The target is a lipid/polyisoprenoid-binding YceI-like domain-containing protein from unclassified Acidobacteriota, possibly one domain of it.

Target sequence: MIPVTFLLSLILFRPGLGAQQISSGRHCIEPGRGQFLILVGSSGLFSVFGHDHTIEAKEITGCAEIDSADLARSSVELTFPANKITVLDPKESATDRAKVQEQMNTDVLRIQQFPSIRFRSTGVRRAPGRENGFIVDGQLTIRDRTQPVSIPLEAAPVGGGSIRVRGEYSFRQTAFGITPVRVAGGAVRVKDEVKVRFELYLIRM

Starting nanobody, numbered sequentially along the chain: QVQLVESGGGLVQPGRSLRLSCAASGYKREAERKAWYRQAPGKQRELVASIRSHHVSPYADSVKGRFTISRDNGKNTVYLQMNSLKPEDTAVYYCNVEILTYWGQGTQVTVSS

Predicted structure:
């Protein structure tokens, strides 16, 4: 029943500290441990018959430079290789997934011209009212457009020198000059809103 | 339509073993990523381990050397062998197959004397 009491007590003895004993230093993406999902819905006259798309950024590289004593001195830089952004759509046929993948690669992301998506922070701050909560301000570059974003997330140490980072964020494709895709002669169209949901692990270097 | 069903939990004494299974349905292919998470009362859900094709991720520190994740090739099934169980392993265990946001109801593991 209550074997968690010891661990809960440790959490309760650190009220309001948000830092969560995260060590200062360089922490880099730990490959293969988490997942970064991109979720895109459909709309239009027959949206009930449209498909949501589930997409994964299968490889992410980059590091955070963490200053636990002064978060404002911390920075994050991440790169998402565009050719590793993969349509998952687990309920669709292989043929249909391949068609969506090709359209994403050639029309949406234009991966030959723009081989990487990049994020570079401009600031890190605590999220008001959230234990373990942070906001990473930064610039997101997709294709030839760069937009400022503020990414709310939760970060905590998870042993072994690793930090778990969880969050979600929404943006509009049109902010990056992308026209949402239409199918079925325009009767069904991809929503402008794109949601990302992530659980990432960064390992101390 | 996608369904994840965990099984194999129960009440056991410290030092004993349990083997959890997860059956996933509604997929038209074998998922690449399969994972076990757990959530103890009052705590956030934590990743225990994940497996992708050929690679097992680092285990949570608290379970290294005692737990082993495995998969059944050609199926969307993932297992967790839990040896030398401790009271701090008491939690609801959830599987996750490919899509991080898909969760079943979980299976309770309780380790107490």
């Amino acid at each position: 029943m209550i074997p968690v009491t010891f661990l809960l007590s440790l959490i309760l003895f650190r009220p309001g500290l948000g830092a969560q004993q995260i060590s200062s230093g360089r922490h880099c993406i730990e490959p293969g441990r988490g997942q970064f999902l991109i979720l895109v819905g459909s709309s239009g006259l027959f949206s009930v018959f449209g498909h949501d798309h589930t997409i994964e950024a299968k490889e992410i590289t980059g590091c955070a430079e963490i200053d636990s004593a002064d978060l404002a001195r911390s920075s994050v830089e991440l790169t998402f290789p565009a050719n590793k952004i993969t349509v998952l759509d687990p309920k669709e046929s292989a043929t249909d997934r391949a068609k969506v993948q090709e359209q994403m690669n050639t029309d949406v992301l234009r991966i030959q011209q723009f081989p990487s998506i990049r994020f570079r922070s401009t600031g890190v701050r605590r999220a008001p009212g959230r234990e373990n909560g942070f906001i990473v301000d930064g610039q997101l570059t997709i294709r030839d457009r760069t937009q400022p974003v503020s990414i709310p997330l939760e970060a905590a140490p998870v042993g072994g020198g690793s930090i778990r980072v969880r969050g979600e964020y929404s943006f509009r494709q049109t902010a990056f000059g992308i026209t949402p895709v239409r199918v079925a002669g325009g009767a069904v169209r991809v929503k402008d809103e794109v949601k990302v949901r992530f659980e990432l692990y960064l390992i101390r270097m | 339509q996608v369904q994840l069903v965990e099984s194999g939990g129960g009440l056991v004494q410290p030092g004993r073993s349990l083997r959890l299974s997860c059956a996933a349905s509604g997929y038209k292919r074998e998922a690449e990523r399969k994972a076990w998470y757990r959530q103890a009362p009052g705590k956030q859900r934590e990743l225990v381990a994940s497996i992708r094709s050929h690679h097992v991720s680092p285990y949570a520190d608290s379970v290294k050397g005692r737990f082993t994740i495995s998969r059944d090739n050609g199926k969307n099934t993932v297992y967790l062998q839990m040896n030398s169980l401790k009271p701090e392993d008491t939690a609801v265990y959830y599987c996750n197959v490919e899509i991080l946001t898909y969760w079943g109801q979980g299976t309770q593991v309780t380790v107490s004397s």

All structures and binding outcomes here are computational predictions, and none has been measured.

## Candidate 1

In the nanobody's CDR1, Arg29 hydrogen-bonds to the target's Leu88 backbone and lies against its like-charged Arg97. In CDR3, Ile99 contacts target Thr54, Leu88 and Pro90. What does Arg29→Met + Ile99→Tyr do?

Result: The modelled interaction gets weaker. Met29 lacks the hydrogen bond, Tyr99 moves to target Gln35 and Arg197–Glu199, and the pose shifts, separating framework Tyr37 from target Glu199. Either mutation could be responsible.

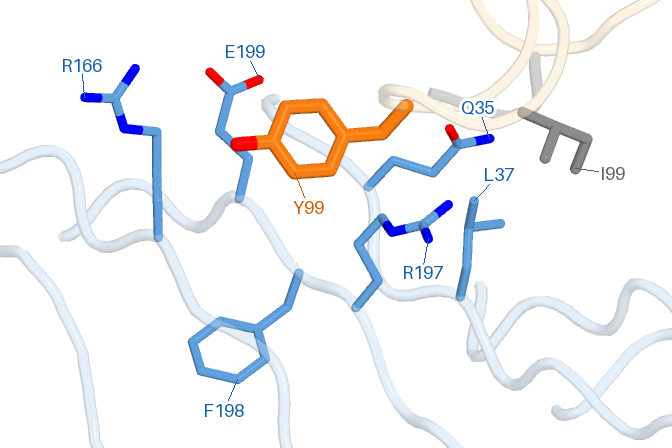
Ile99→Tyr near target Gln35 and Arg197–Glu199, with the old binder laid onto the new pose (old side chain gray, new orange, target residues blue). Each close-up shows one of several predicted models, with close polar atoms joined by dashes; the text goes by what most predictions agree on, which may be fewer bonds.

## Candidate 2

CDR1 Glu32 forms a salt bridge with target Lys58, while CDR3 Leu100 rests against target Gln35 and hydrogen-bonds to it through the backbone. How does Glu32→Trp + Leu100→Ser fare?

Result: A large predicted loss, with no reliable binding pose. Removing either the negative charge or the hydrophobic side chain might explain it.

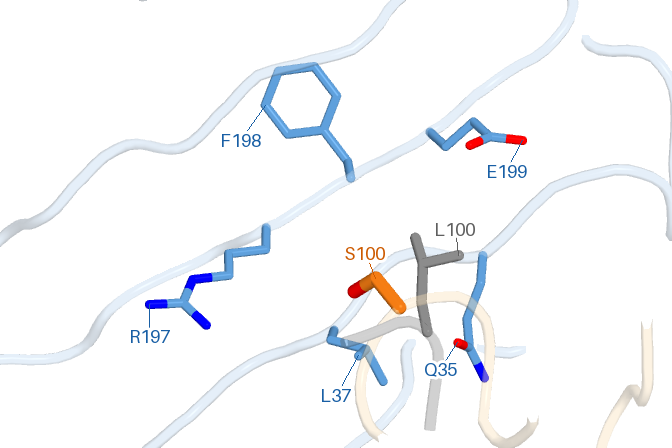
Leu100→Ser laid onto the earlier pose, near target Gln35, Leu37 and Glu199.

## Candidate 3

CDR1 Gly26 only grazes target Pro90 and Lys91. CDR2 Arg52 pairs with target Glu56 and hydrogen-bonds to the target's Gly34 backbone, though it sits near the positive Lys58. What follows from Gly26→Glu + Arg52→Tyr?

Result: The modelled interaction gets much weaker, and its geometry becomes uncertain. Tyrosine cannot form the salt bridge, a plausible cause, but Glu26 may contribute.

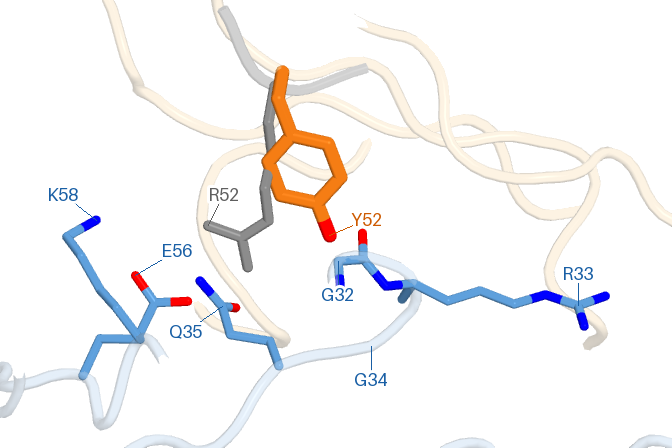
Arg52→Tyr laid onto the earlier pose, near target Gly34, Glu56 and Lys58.

## Candidate 4

What does Arg52→Leu do alone, at the position facing target Gly34, Glu56 and Lys58?

Result: It is predicted to impair binding severely, leaving no dependable pose. Arginine's salt bridge and hydrogen bonding probably outweigh any repulsion from Lys58, and leucine supplies neither.

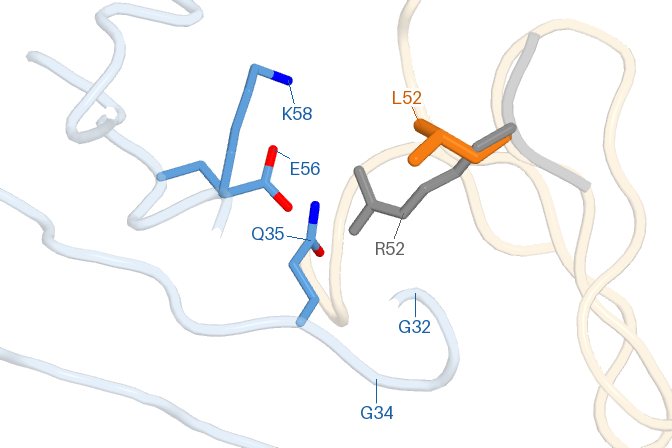
Arg52→Leu laid onto the earlier pose, near target Gly34, Glu56 and Lys58.

## Candidate 5

CDR2 Pro58 lies against target Arg33. What is the effect of Pro58→Tyr?

Result: The predicted loss is large. Tyr58 adds a hydrogen bond to that arginine, but framework contacts disappear, including Val2 with target Lys91 and Arg45 with target Arg166. A bulkier, less rigid residue may disturb how the nanobody sits.

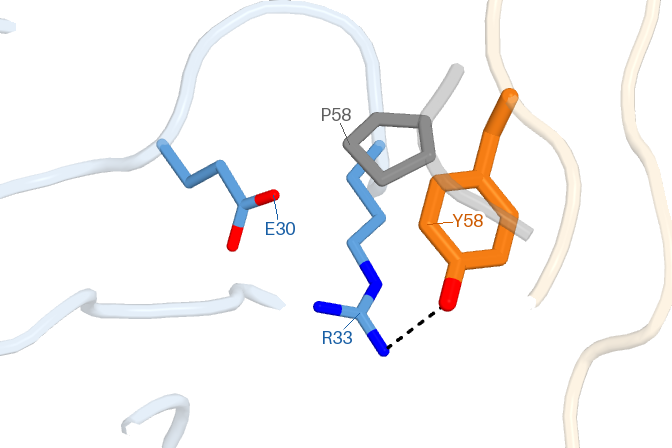
Pro58→Tyr beside target Glu30 and Arg33.

## Candidate 6

CDR1 Tyr27 touches target Pro90, and Glu32 pairs with target Lys58. How does Tyr27→Ile + Glu32→Asp compare with the starting design?

Result: The modelled interaction gets stronger, and this becomes the current lead. Both contacts persist, and CDR2 Ser50 gains a hydrogen bond to the target's Arg33 backbone. Smaller side chains may fit more comfortably, though neither mutation can be credited separately.

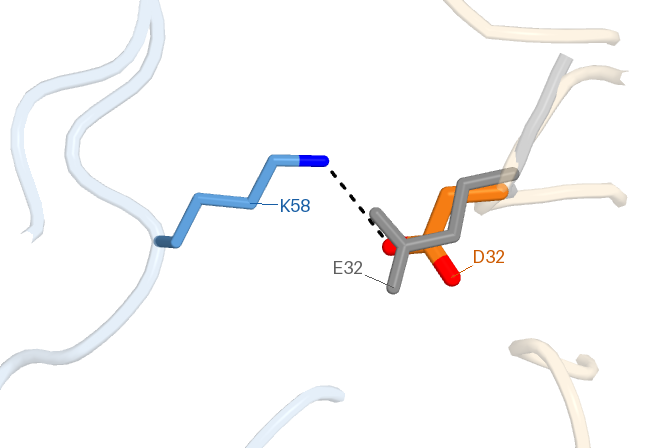
Glu32→Asp beside target Lys58.

## Candidate 7

The current lead still has Arg29, bonded to the target's Leu88 backbone and close to its Arg97. What does Arg29→Tyr bring?

Result: A predicted gain, carried forward with Ile27 and Asp32 as the current lead. Tyr29 keeps the hydrogen bond and touches target Pro90 as well as Leu88 and Arg97, although Ser50's new bond lapses. The neutral ring likely relieves charge repulsion while adding packing.

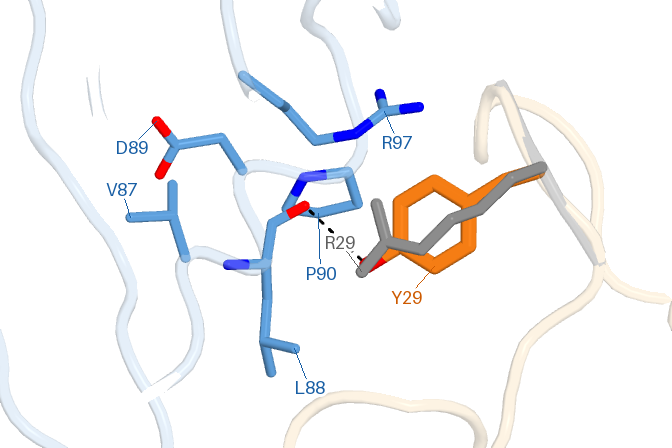
Arg29→Tyr among target Leu88, Pro90 and Arg97.

## Candidate 8

Ile27 rests on target Pro90, and Arg52 now bonds to the target backbone at Gly32 and Gly34 while pairing with Glu56. What happens with Ile27→Tyr + Arg52→Leu?

Result: The modelled interaction weakens sharply, and the nanobody cannot be placed reliably. Leu52 is the likelier cause, since it did the same alone in candidate 4, whereas the starting design accommodates Tyr27.

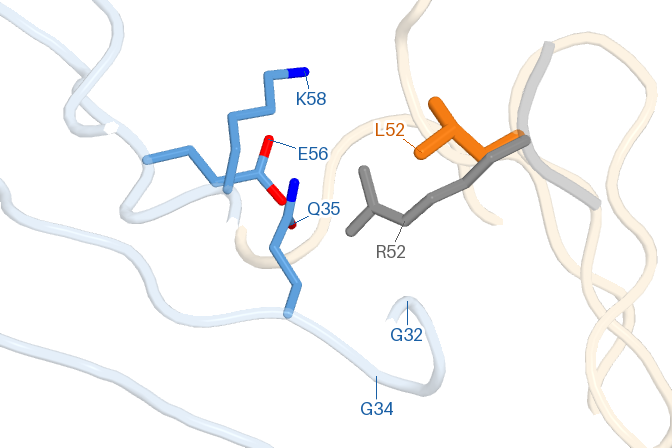
Arg52→Leu laid onto the earlier pose, near target Gly32, Gly34 and Glu56.

## Candidate 9

Tyr29 contacts target Leu88, Pro90 and Arg97 and hydrogen-bonds to the Leu88 backbone. How does Tyr29→Phe, which removes only the hydroxyl, perform?

Result: It is predicted to impair binding greatly. The ring keeps its neighbors, but the hydrogen bond goes, and Ile27 and Leu100 lose packing contacts. The hydroxyl appears to anchor CDR1 to the target's loop.

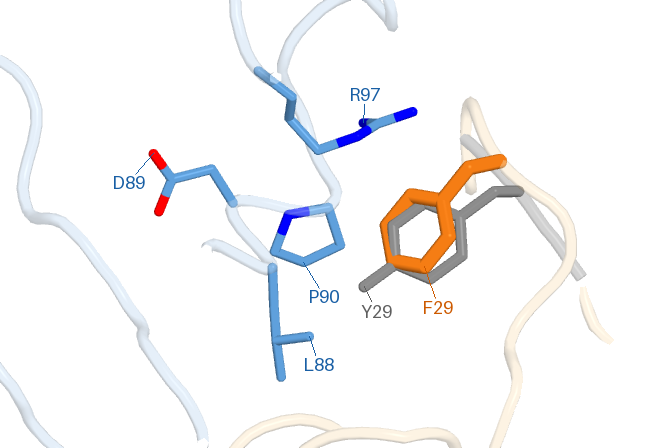
Tyr29→Phe among target Leu88, Pro90 and Arg97.

## Candidate 10

In the current lead, Leu100 lies against target Gln35 and Glu199, with a backbone hydrogen bond to Gln35. What comes of Leu100→Asn?

Result: The modelled interaction is far weaker, with no trustworthy pose. Asparagine is similar in size but polar, so leucine's nonpolar surface probably matters, even between polar target residues.

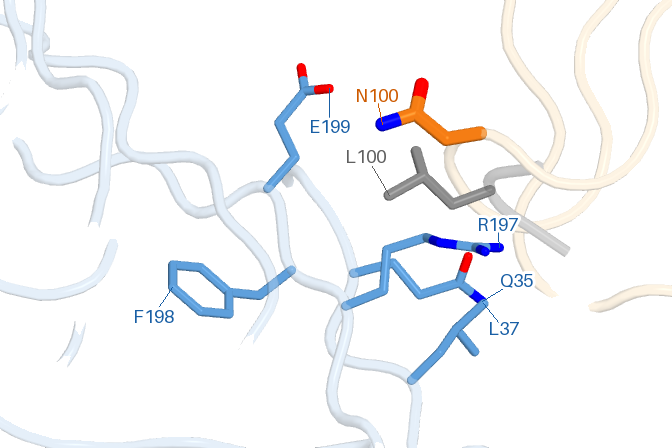
Leu100→Asn near target Gln35, Leu37 and Glu199.

## Candidate 11

Ser50 sits at the edge of contact with target Gly32 and Arg33, and Leu100 lies against target Gln35 and Glu199. What does Ser50→Asp + Leu100→Asp do?

Result: A large predicted loss follows, and the pose is unresolved. Asp100 would remove nonpolar surface and put a negative charge near Glu199. That fits the other polar replacements there, though Asp50's share is unknown.

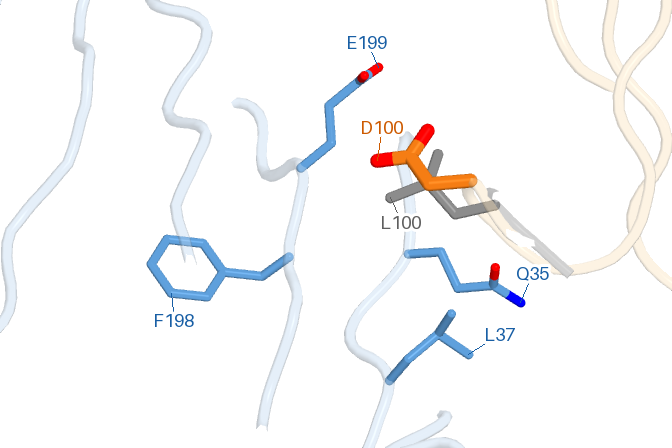
Leu100→Asp laid onto the earlier pose, near target Gln35, Leu37 and Glu199.

## Candidate 12

Asp32 forms a salt bridge with target Lys58 but also lies near the target's negative Glu56. How does Asp32→Asn change things?

Result: The modelled interaction gets much weaker. Asn32 makes only marginal contact with either residue. Since the shape hardly changes, the attraction to Lys58 seems worth more than relief from Glu56.

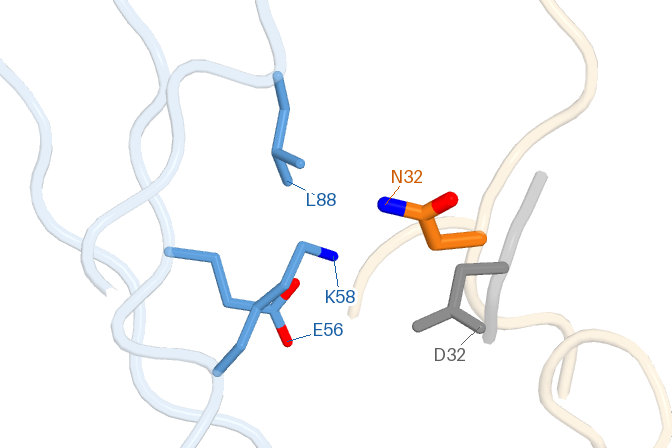
Asp32→Asn near target Glu56, Lys58 and Leu88.

## Candidate 13

Gly26 skims target Pro90 and Lys91, while Ile99 contacts target Thr54, Leu88 and Pro90. What is the effect of Gly26→Ala + Ile99→Ser?

Result: Predicted binding is essentially unchanged, and the current lead stays. Ala26 remains peripheral, and Ser99 only brushes the target. CDR3 Thr101 gains contact with target Leu39 as Leu100 loses Glu199. Ile99's packing may be dispensable, or offset by these adjustments.

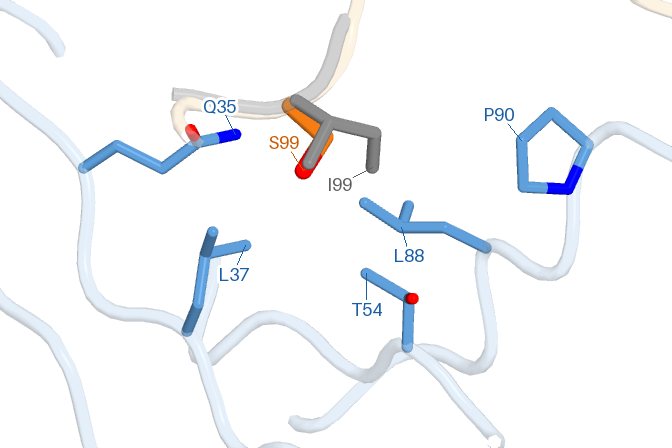
Ile99→Ser near target Gln35, Leu37, Thr54, Leu88 and Pro90.

## Candidate 14

What does Tyr29→Ile do at the position that bonds to the target's Leu88 backbone and touches its Pro90 and Arg97?

Result: It is predicted to impair binding heavily, and no convincing pose emerges. Isoleucine has neither the ring nor the hydroxyl. As with Phe29, hydrophobicity alone appears insufficient.

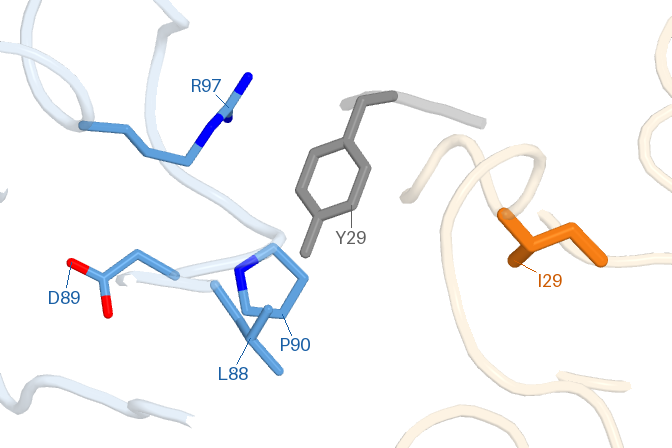
Tyr29→Ile laid onto the earlier pose, near target Leu88, Pro90 and Arg97.

## Candidate 15

CDR3 Glu98 touches target Leu88 and makes a backbone hydrogen bond to target Gln35. How does Glu98→Asn fare?

Result: The predicted loss is large. Asn98 keeps both contacts, and elsewhere small gains accompany the loss of Leu100's contact with target Glu199. The contacts do not explain a drop of this size.

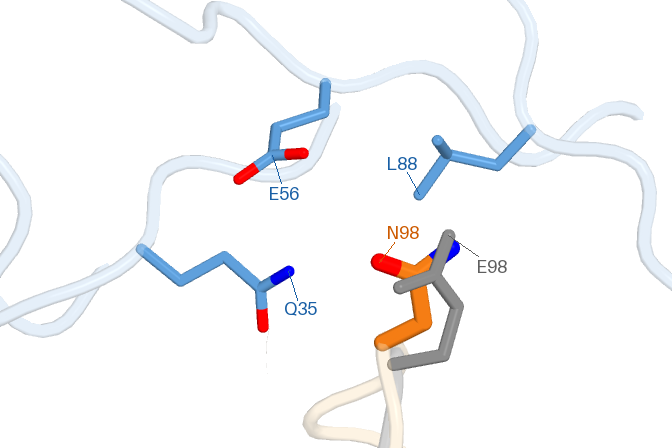
Glu98→Asn near target Gln35, Glu56 and Leu88.

## Candidate 16

CDR2 Tyr59 has only slight contact with target Arg33. What follows from Tyr59→Ser?

Result: The modelled interaction stays about the same, so the current lead is kept. Ser59 makes no consistent contact, and neighboring Pro58 loses its contact with that arginine. This edge of the interface probably contributes little.

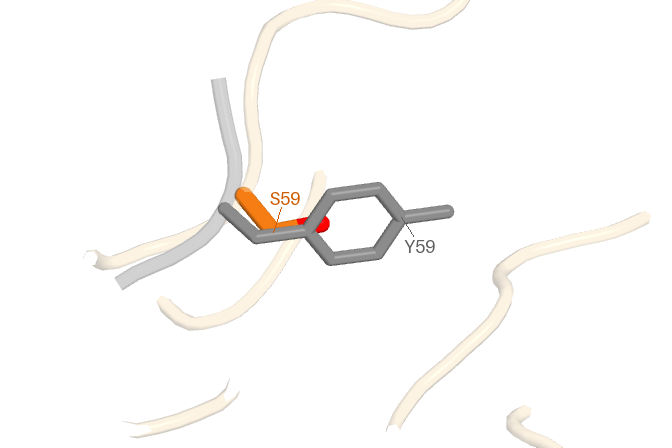
Tyr59→Ser, with no target residue close enough to be drawn.

## Candidate 17

CDR2 Ser57 lies against target Arg33. What does Ser57→Met do?

Result: There is no clear predicted gain or loss, and the mutation is not carried forward. Met57 touches target Gly32 instead, apparently trading one modest contact for another.

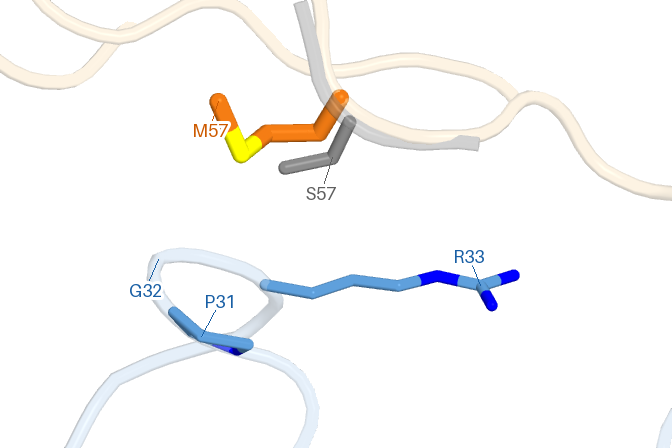
Ser57→Met beside target Pro31, Gly32 and Arg33.

## Candidate 18

Ile27 in CDR1 and Tyr102 in CDR3 both touch target Pro90. What happens with Ile27→Leu + Tyr102→Ala?

Result: The modelled interaction gets far weaker, with no well-defined pose. Losing the aromatic ring could uncover Pro90, and leucine's different branching could also matter. The two effects cannot be separated.

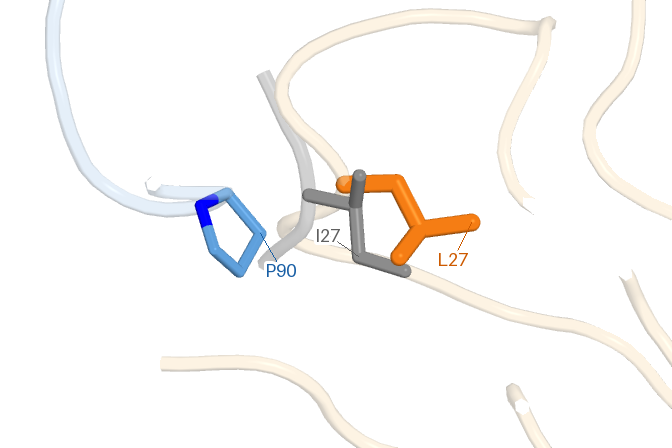
Ile27→Leu laid onto the earlier pose, beside target Pro90.

## What the predictions favor

The best design is candidate 7, carrying Tyr27→Ile + Arg29→Tyr + Glu32→Asp, all in CDR1. Its interface is confidently modelled, and it is predicted to bind far better than the starting nanobody.

Final sequence: QVQLVESGGGLVQPGRSLRLSCAASGIKYEADRKAWYRQAPGKQRELVASIRSHHVSPYADSVKGRFTISRDNGKNTVYLQMNSLKPEDTAVYYCNVEILTYWGQGTQVTVSS

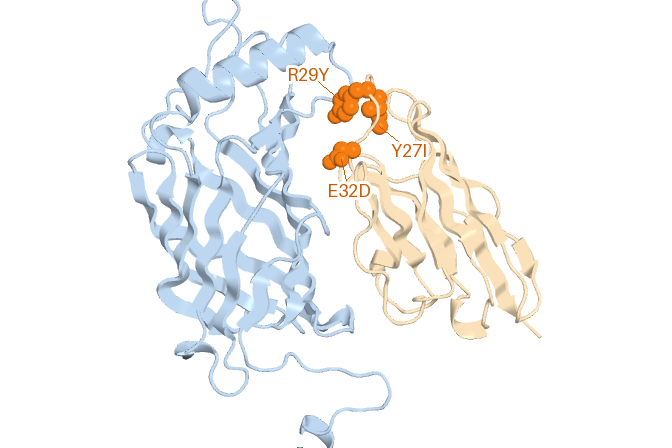
The final complex, with the target pale blue, the binder pale orange and the side chains that differ from the start as orange spheres.

Against the target's Leu88–Pro90 loop, the predictions favor tyrosine at binder position 29, offering both a ring and a hydrogen-bond donor without a positive charge beside target Arg97. Binder Ile27 and Tyr102 flank target Pro90, though neither was tested alone.

The target's neighboring Glu56 and Lys58 call for complementary charges: arginine at binder position 52 and an acid at 32, aspartate in the best design. Against target Gln35 and Glu199, the predictions favor nonpolar leucine at binder position 100. They also favor keeping the binder's Glu98 and Pro58, for less evident reasons. Positions 57 and 59 tolerate the replacements tried, as do Ala26 and Ser99 together.

The changes to avoid, on these predictions, are neutralizing either salt bridge, making position 29 purely hydrophobic, making position 100 polar, and adding a local hydrogen bond at the expense of the framework's contacts.